An aspartate stands out among the many small and nonpolar residues of this site, lying close enough to a second aspartate for one positive side chain to reach both. It belongs to the target, a DNA-binding MarR family transcriptional regulator from Nocardioides.

Target sequence: MALVHTGDRLLALIDQALRHHRLSRAGREALAVLDGAGQPLSPTAIAERLIVTTASITSLLDTLERRGLVERRPDPTDRRRLLIVITQDGKAIVDQFLPEVVALQTAALATLTEPQRRQLVELLATVGATMTTLDADEVIRAVAPRGVPRRV

Starting sequence of the 68-residue minibinder: SDRAKEIAIFAARFFLPEEDADEIERIFREGDSSEADIATASKVLYYVGLDPEAARRFLERLRRRFRQ

Computed backbone of the complex, before any changes:
């Protein structure tokens, strides 16, 4: 409970503070990934670096393109495929919002000591590793009432 | 803001080699750093805990800018 609530509050704080950029969380992440790569990327390569689904990546890229923040260009090795290129306007908006994200994230941790911050990172990595191997259906079956089967 | 910069500098010190952390600290502490340099330094800090390879690529961009 506390972990999910605290994570959600931080994300909501960032989303609200950055609302004037008129970008979704996934939109900010996609632009940052493209800027960092320094080269065109396929929609699949972008999606692999985001948590969002492939259906979300298509709609997301359409939105970014309509705002002039990315462009679709033919893949030089296969003209039937398209690569995504961040525009100068897209780079400019990343340069505005990433310092704000970093500032908000670090301010949220301001009352922690350095050892506490290091411990937090280690604990989160441990929990993350557990989730990678976790079988959610098995966990749900273990705690579900047995009188009404929902998964056959 | 000034407090956020101090925490960002501490983060650089713990995750980056000393010479890279020195460069990040200089960028954030000096009042005449360009918006582009601040943005690139922020990208390093954004990725250092998430994708060390990406953080390294942004560090290379900063280092090339200052090797001249």
């Amino acid at each position: 409970m506390a972990l999910v609530h605290t994570g959600d509050r931080l994300l909501a704080l960032i989303d609200q503070a950055l609302r004037h950029h008129r970008l979704s969380r996934a939109g900010r992440e996609a632009l940052a990934v493209l800027d960092g790569a320094g080269q065109p990327l396929s929609p699949t390569a972008i999606a692999e670096r985001l948590i969002v689904t492939t259906a979300s990546i298509t709609s997301l890229l359409d939105t970014l393109e309509r705002r002039g923040l990315v462009e679709r260009r033919p893949d030089p090795t296969d003209r039937r495929r398209l690569l995504i290129v961040i525009t100068q306007d897209g780079k400019a908006i990343v340069d505005q919002f990433l310092p704000e994200v970093v500032a908000l994230q670090t301010a949220a941790l301001a009352t922690l000591t350095e050892p506490q911050r290091r411990q937090l990172v280690e604990l989160l990595a441990t929990v993350g590793a557990t989730m990678t191997t976790l079988d959610a259906d098995e966990v749900i079956r273990a705690v579900a009432p047995r009188g009404v089967p929902r998964r056959v | 803001s000034d407090r956020a910069k101090e925490i960002a500098i501490f983060a650089a010190r713990f995750f980056l080699p000393e010479e890279d952390a020195d460069e990040i600290e200089r960028i954030f502490r000096e009042g005449d750093s360009s918006e582009a340099d601040i943005a690139t330094a922020s990208k390093v800090l954004y990725y250092v805990g998430l994708d060390p390879e990406a953080a390294r690529r942004f560090l290379e961009r900063l280092r090339r800018r200052f090797r001249q």

All structures and outcomes here are computed predictions, and none has been tested by experiment. At the start, binder helix 1 lies against target Thr106, Ala110 and Arg118, and helix 4 meets target Asp35 and Gly36. Helix 3 covers the nonpolar patch around target Leu98, and its Lys43 pairs with the two aspartates, Asp35 and Asp95. Each round makes substitutions in the template, the best binder so far.

Round 1. What does Phe10Glu in helix 1 do?

Prediction: The variant ranks higher and becomes the template. Phe10 only grazes target Arg117, whereas Glu10 rests against target Thr106. A polar side chain probably suits these polar neighbours better than an aromatic ring does.

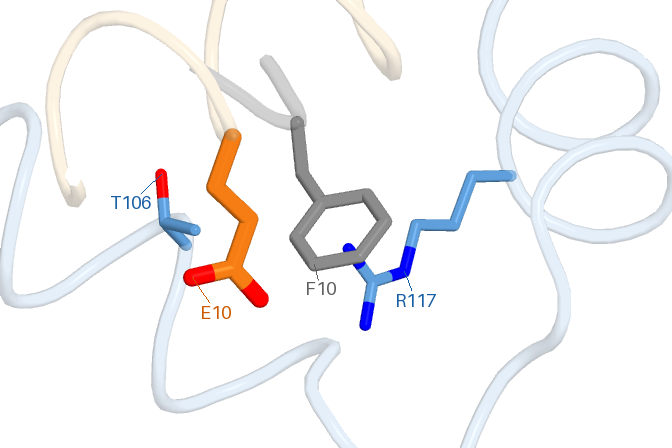
Phe10Glu near target Thr106 and Arg117, with the old binder laid onto the new pose, the old side chain gray, the new one orange and target residues blue. These views use one predicted model apiece and draw its polar contacts as dashes; the text follows the consensus of the predictions, so the two can differ.

Round 2. How does shortening that side chain with Glu10Asp fare?

Prediction: It brings a large predicted loss, so Glu10 stays. Glutamate contacts target Thr106, while the aspartate variant cannot be placed reliably on the target. Shorter reach might matter, but there are no new contacts to confirm it.

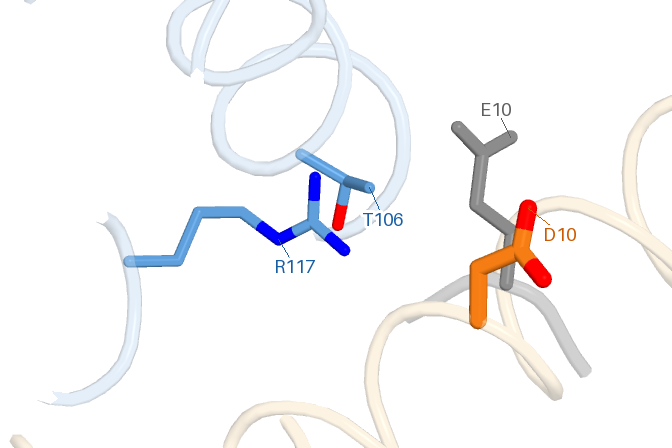
Glu10Asp with target Thr106 and Arg117.

Round 3. What follows from Tyr47His in helix 3?

Prediction: Predicted affinity is much higher, and His47 is carried forward. Tyr47 presses against target Ala32 and Gly36 and hydrogen bonds to both backbones. His47 keeps only the bond to Ala32, and binder Leu50 gains contact with target Ile51. The smaller ring may let the binder settle more comfortably against this helix.

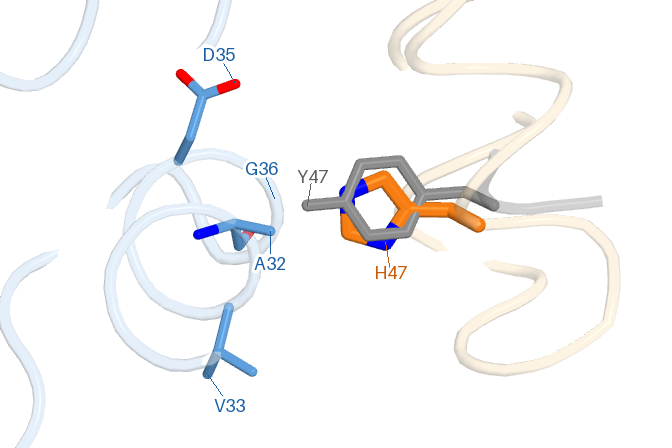
Tyr47His with target Ala32, Val33, Asp35 and Gly36.

Round 4. How does Arg13Thr in helix 1 compare with the template?

Prediction: The ranking is essentially unchanged, and Arg13 is retained. Arginine brushes target Glu114, and threonine brushes target Glu114 and Arg118. Neither engages firmly, which suggests a peripheral position.

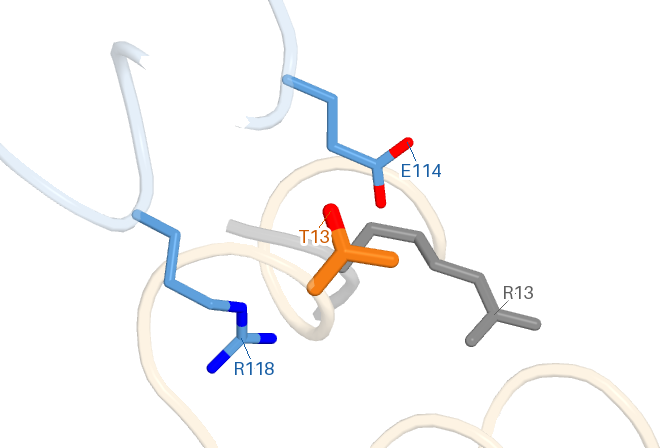
Arg13Thr with target Glu114 and Arg118.

Round 5. What is the effect of Ala54Glu in helix 4?

Prediction: It is expected to reduce affinity sharply and is dropped. Ala54 sits against target Gly36, and with glutamate no dependable binding pose emerges. Glycine lets helices approach closely, so there is probably little room for a long, charged side chain.

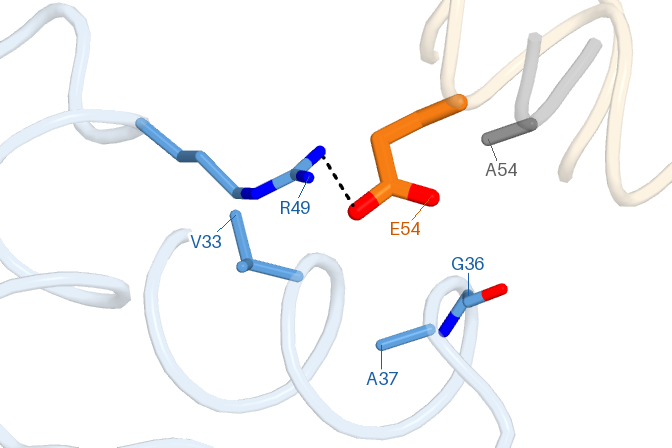
Ala54Glu with target Val33, Gly36, Ala37 and Arg49.

Round 6. What does Glu10Asp do in a template that carries His47?

Prediction: It ranks about level, and Glu10 remains. Both acids now touch target Thr106 and form a salt bridge with target Arg117. Only His47 distinguishes this background from that of round 2, so a better-seated binder may tolerate the shorter side chain.

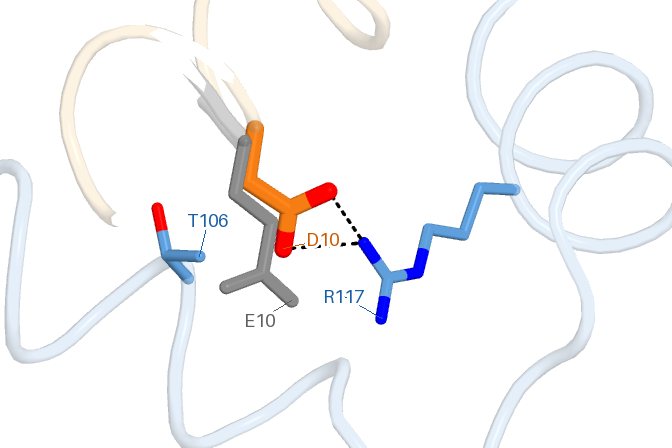
Glu10Asp beside target Thr106 and Arg117.

Round 7. Where does Ser42Gly in helix 3 rank?

Prediction: It ranks lower, so serine stays. Ser42 nestles against target Leu98 and Pro99, while Gly42 makes only glancing contact with target Leu98 and Val102. Removing the side chain likely leaves a gap, and glycine's flexibility may also weaken the helix.

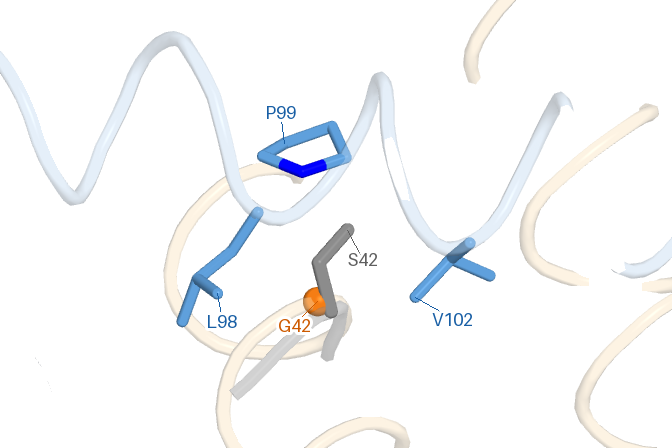
Ser42Gly with target Leu98, Pro99 and Val102.

Round 8. What happens with Ala39Arg in helix 3?

Prediction: The variant underperforms badly in silico, and Ala39 is kept. Alanine lies against target Asp95. Arginine preserves that contact and adds a salt bridge, and binder Tyr46 picks up target Val101. These gains do not explain the result, although arginine might crowd binder Lys43, which already pairs with the same aspartate.

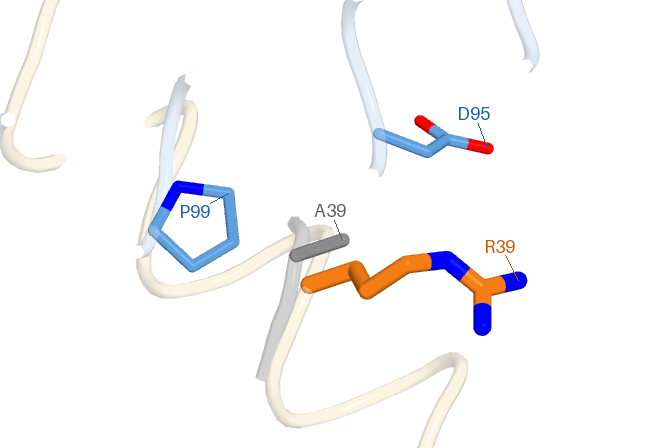
Ala39Arg with target Asp95 and Pro99.

Round 9. How do Glu10Tyr and Ala39Tyr fare together?

Prediction: Predicted affinity is far lower, and neither is adopted. Tyr10 touches target Thr106 and Arg117 but lacks glutamate's salt bridge. Tyr39 meets target Asp95 as alanine does, and binder Phe14 loses target Val121. Bulk could be unwelcome at either position, in line with rounds 1 and 8, but the two effects cannot be separated.

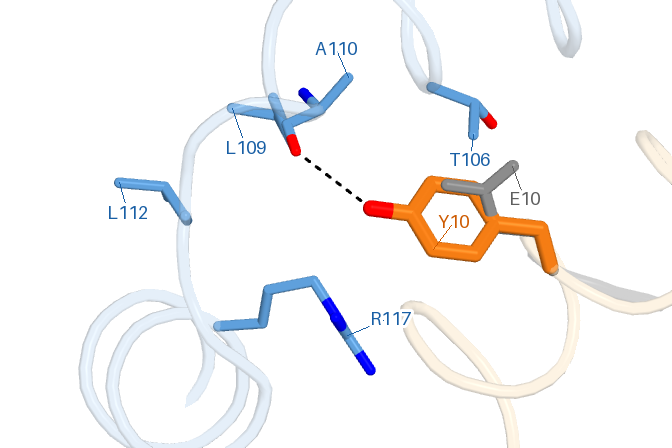
Glu10Tyr with target Thr106, Leu109, Ala110 and Arg117.

Round 10. What comes of combining Leu16Glu, in a loop, with Lys43Gln in helix 3?

Prediction: The pair ranks far lower, leaving the template as it is. Leu16 has no lasting target contact, whereas Lys43 lies along target Asp35 and Leu98 and forms salt bridges with both Asp35 and Asp95. The variant has no trustworthy pose. Losing the lysine's charge is a plausible cause, but replacing Leu16 could also disturb the binder's own fold.

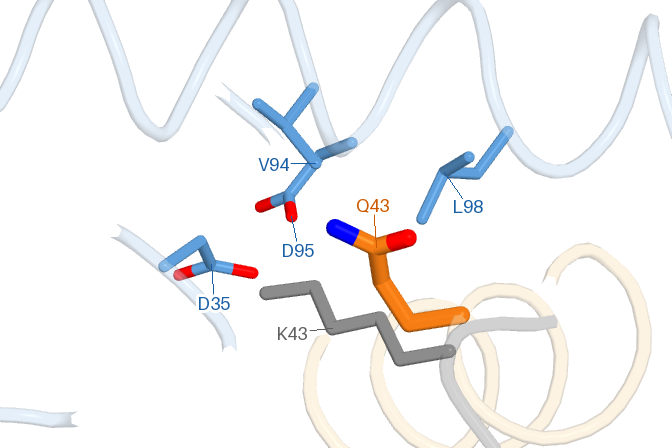
Lys43Gln, with the variant laid onto the earlier design's pose, near target Asp35, Val94, Asp95 and Leu98.

Round 11. What do Phe14Ile in helix 1 and Leu45Val in helix 3 do jointly?

Prediction: The variant outperforms the template in silico, and both substitutions are carried forward. Phe14 contacts target Leu109, Arg117 and Val121, of which Ile14 keeps only Arg117. Val45 rests on target Val102, just as leucine does. Smaller nonpolar side chains may fit more easily, but the contacts show no clear reason, and neither substitution can be credited alone.

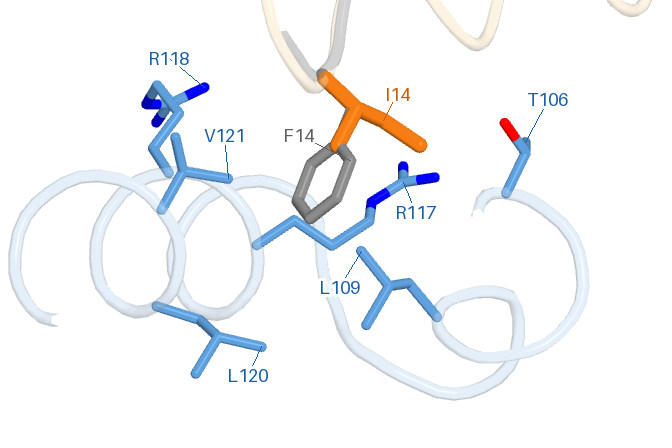
Phe14Ile with target Leu109, Arg117, Arg118 and Val121.

Round 12. How does the design respond to Phe58Leu in helix 4?

Prediction: The result is a predicted loss, and Phe58 stays. Its ring covers target Asp35 and Gly36, while leucine holds no stable contact with the target. Binder Ile14 gains target Leu109 and binder His47 gains target Gly36, but these apparently cannot replace a broad ring lying on a shallow surface.

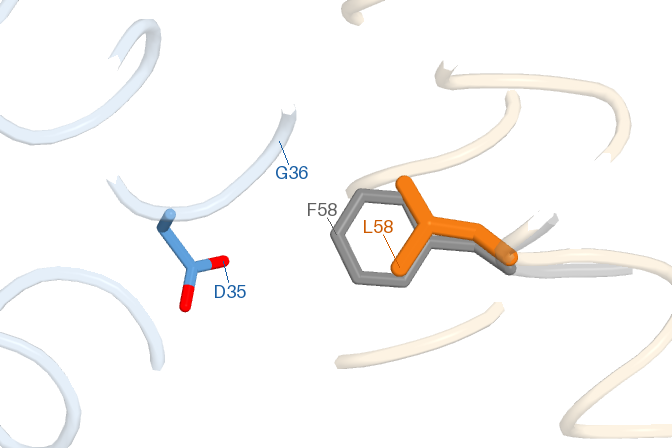
Phe58Leu with target Asp35 and Gly36.

Round 13. What does Ala11Lys in helix 1 bring?

Prediction: It ranks much lower and is set aside. Ala11 lightly touches target Val102 and Thr106, whereas Lys11 finds no steady partner. Binder Ile7 moves from target Ala103 to Thr106, and binder Ala4 gains a backbone hydrogen bond to that threonine. Binder Glu10 and Ile14 lose their packing against target Thr106 and Arg117 respectively, and binder Arg3 nears the like-charged Arg117. Lysine seems too large for the space, displacing the helix.

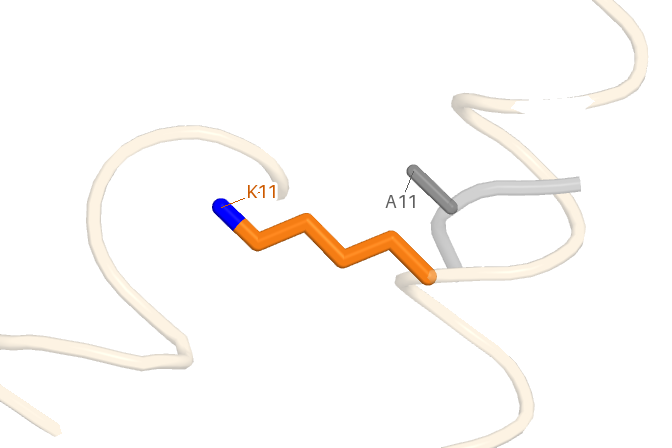
Ala11Lys, with the old binder laid onto the new pose and no target residue close enough to be drawn.

Round 14. What is the outcome of Phe58Arg?

Prediction: It is expected to reduce affinity, so the template keeps Phe58. Arginine trades the ring's packing against target Asp35 and Gly36 for a salt bridge to Asp35 and a hydrogen bond to its backbone. Binder His47 again gains target Gly36. Polar bonds must compete with water, and together with round 12 this suggests that aromatic packing is worth more here.

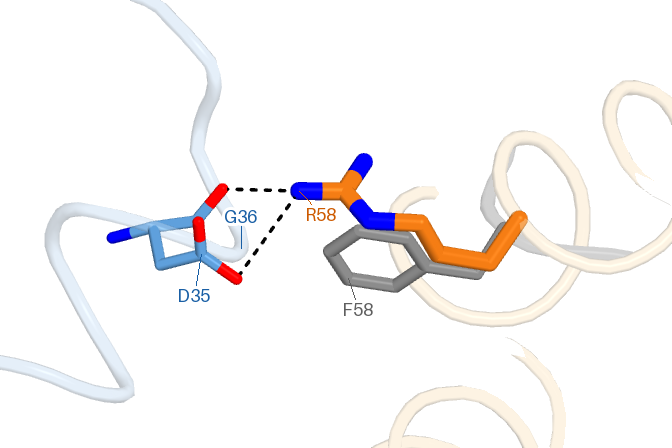
Phe58Arg with target Asp35 and Gly36.

Round 15. How does Ile14Lys in helix 1 perform?

Prediction: The predicted loss is large, and Ile14 remains. Isoleucine touches only target Arg117. Lysine reaches target Thr106, Leu109 and Arg117, with a backbone hydrogen bond to the arginine, and binder Tyr46 gains target Val101. The added contacts do not account for the loss, which may come from placing a positive charge between a nonpolar patch and another positive charge.

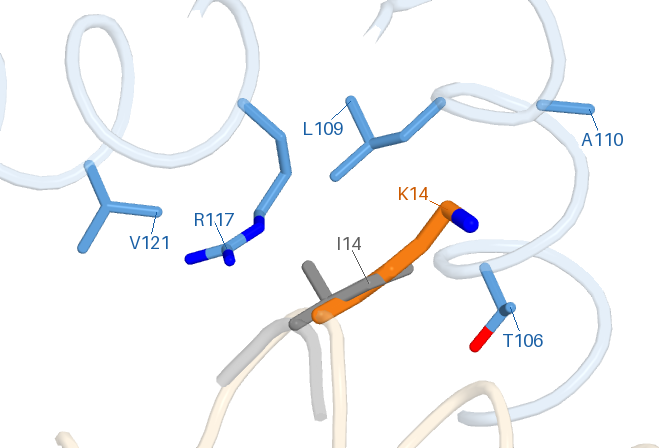
Ile14Lys with target Thr106, Leu109, Arg117 and Val121.

Round 16. What happens when Glu10Gln turns the acid into an amide?

Prediction: Predicted affinity is about the same, and Glu10 is retained. Glutamate contacts target Thr106 and pairs with target Arg117, while glutamine merely skims Thr106. The salt bridge therefore seems to contribute little in this template.

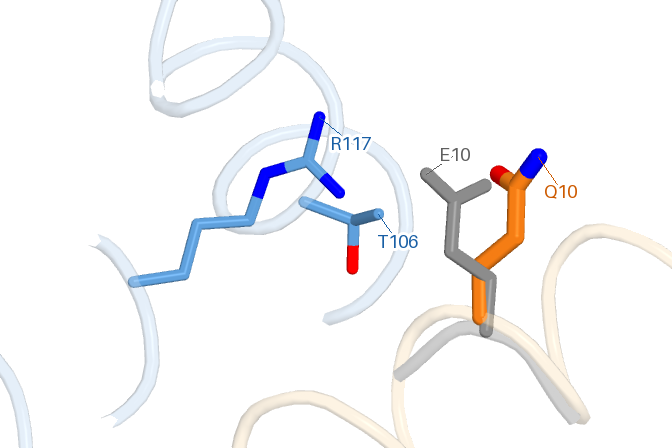
Glu10Gln with target Thr106 and Arg117.

The best design overall is the template from round 11, which carries Phe10Glu, Phe14Ile, Leu45Val and Tyr47His. It ranks far higher than the start, and its interface is predicted with confidence.

Final sequence: SDRAKEIAIEAARIFLPEEDADEIERIFREGDSSEADIATASKVVYHVGLDPEAARRFLERLRRRFRQ

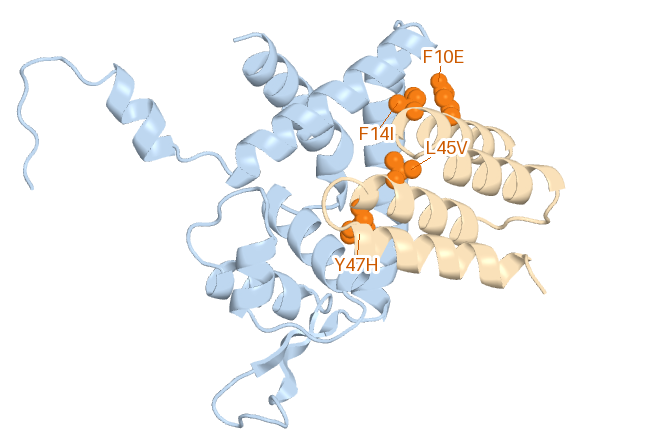
The whole final complex, with the target pale blue, the binder pale orange and the side chains that differ from the start as orange spheres.

Against this target, the predictions favor a binder whose helix 3 carries the centre of the interface. Binder Ser42, Val45 and Tyr46 cover target Leu98, Pro99 and Val102, and histidine is strongly preferred to tyrosine at position 47. Binder Lys43 bridges target Asp35 and Asp95, though its contribution is never tested alone. On helix 4, they favor small Ala54 and aromatic Phe58 against target Gly36. On helix 1, they favor a polar residue at position 10, with glutamate holding up across templates, and a nonpolar one at 14, beside binder Phe15, which covers target Gln105, Leu109 and Val121.

The predictions disfavor long, charged replacements for the binder's alanines at 11, 39 and 54, as well as phenylalanine at 10, lysine at 14, glycine at 42, and leucine or arginine at 58. A close fit appears to count for more on this surface than an extra salt bridge.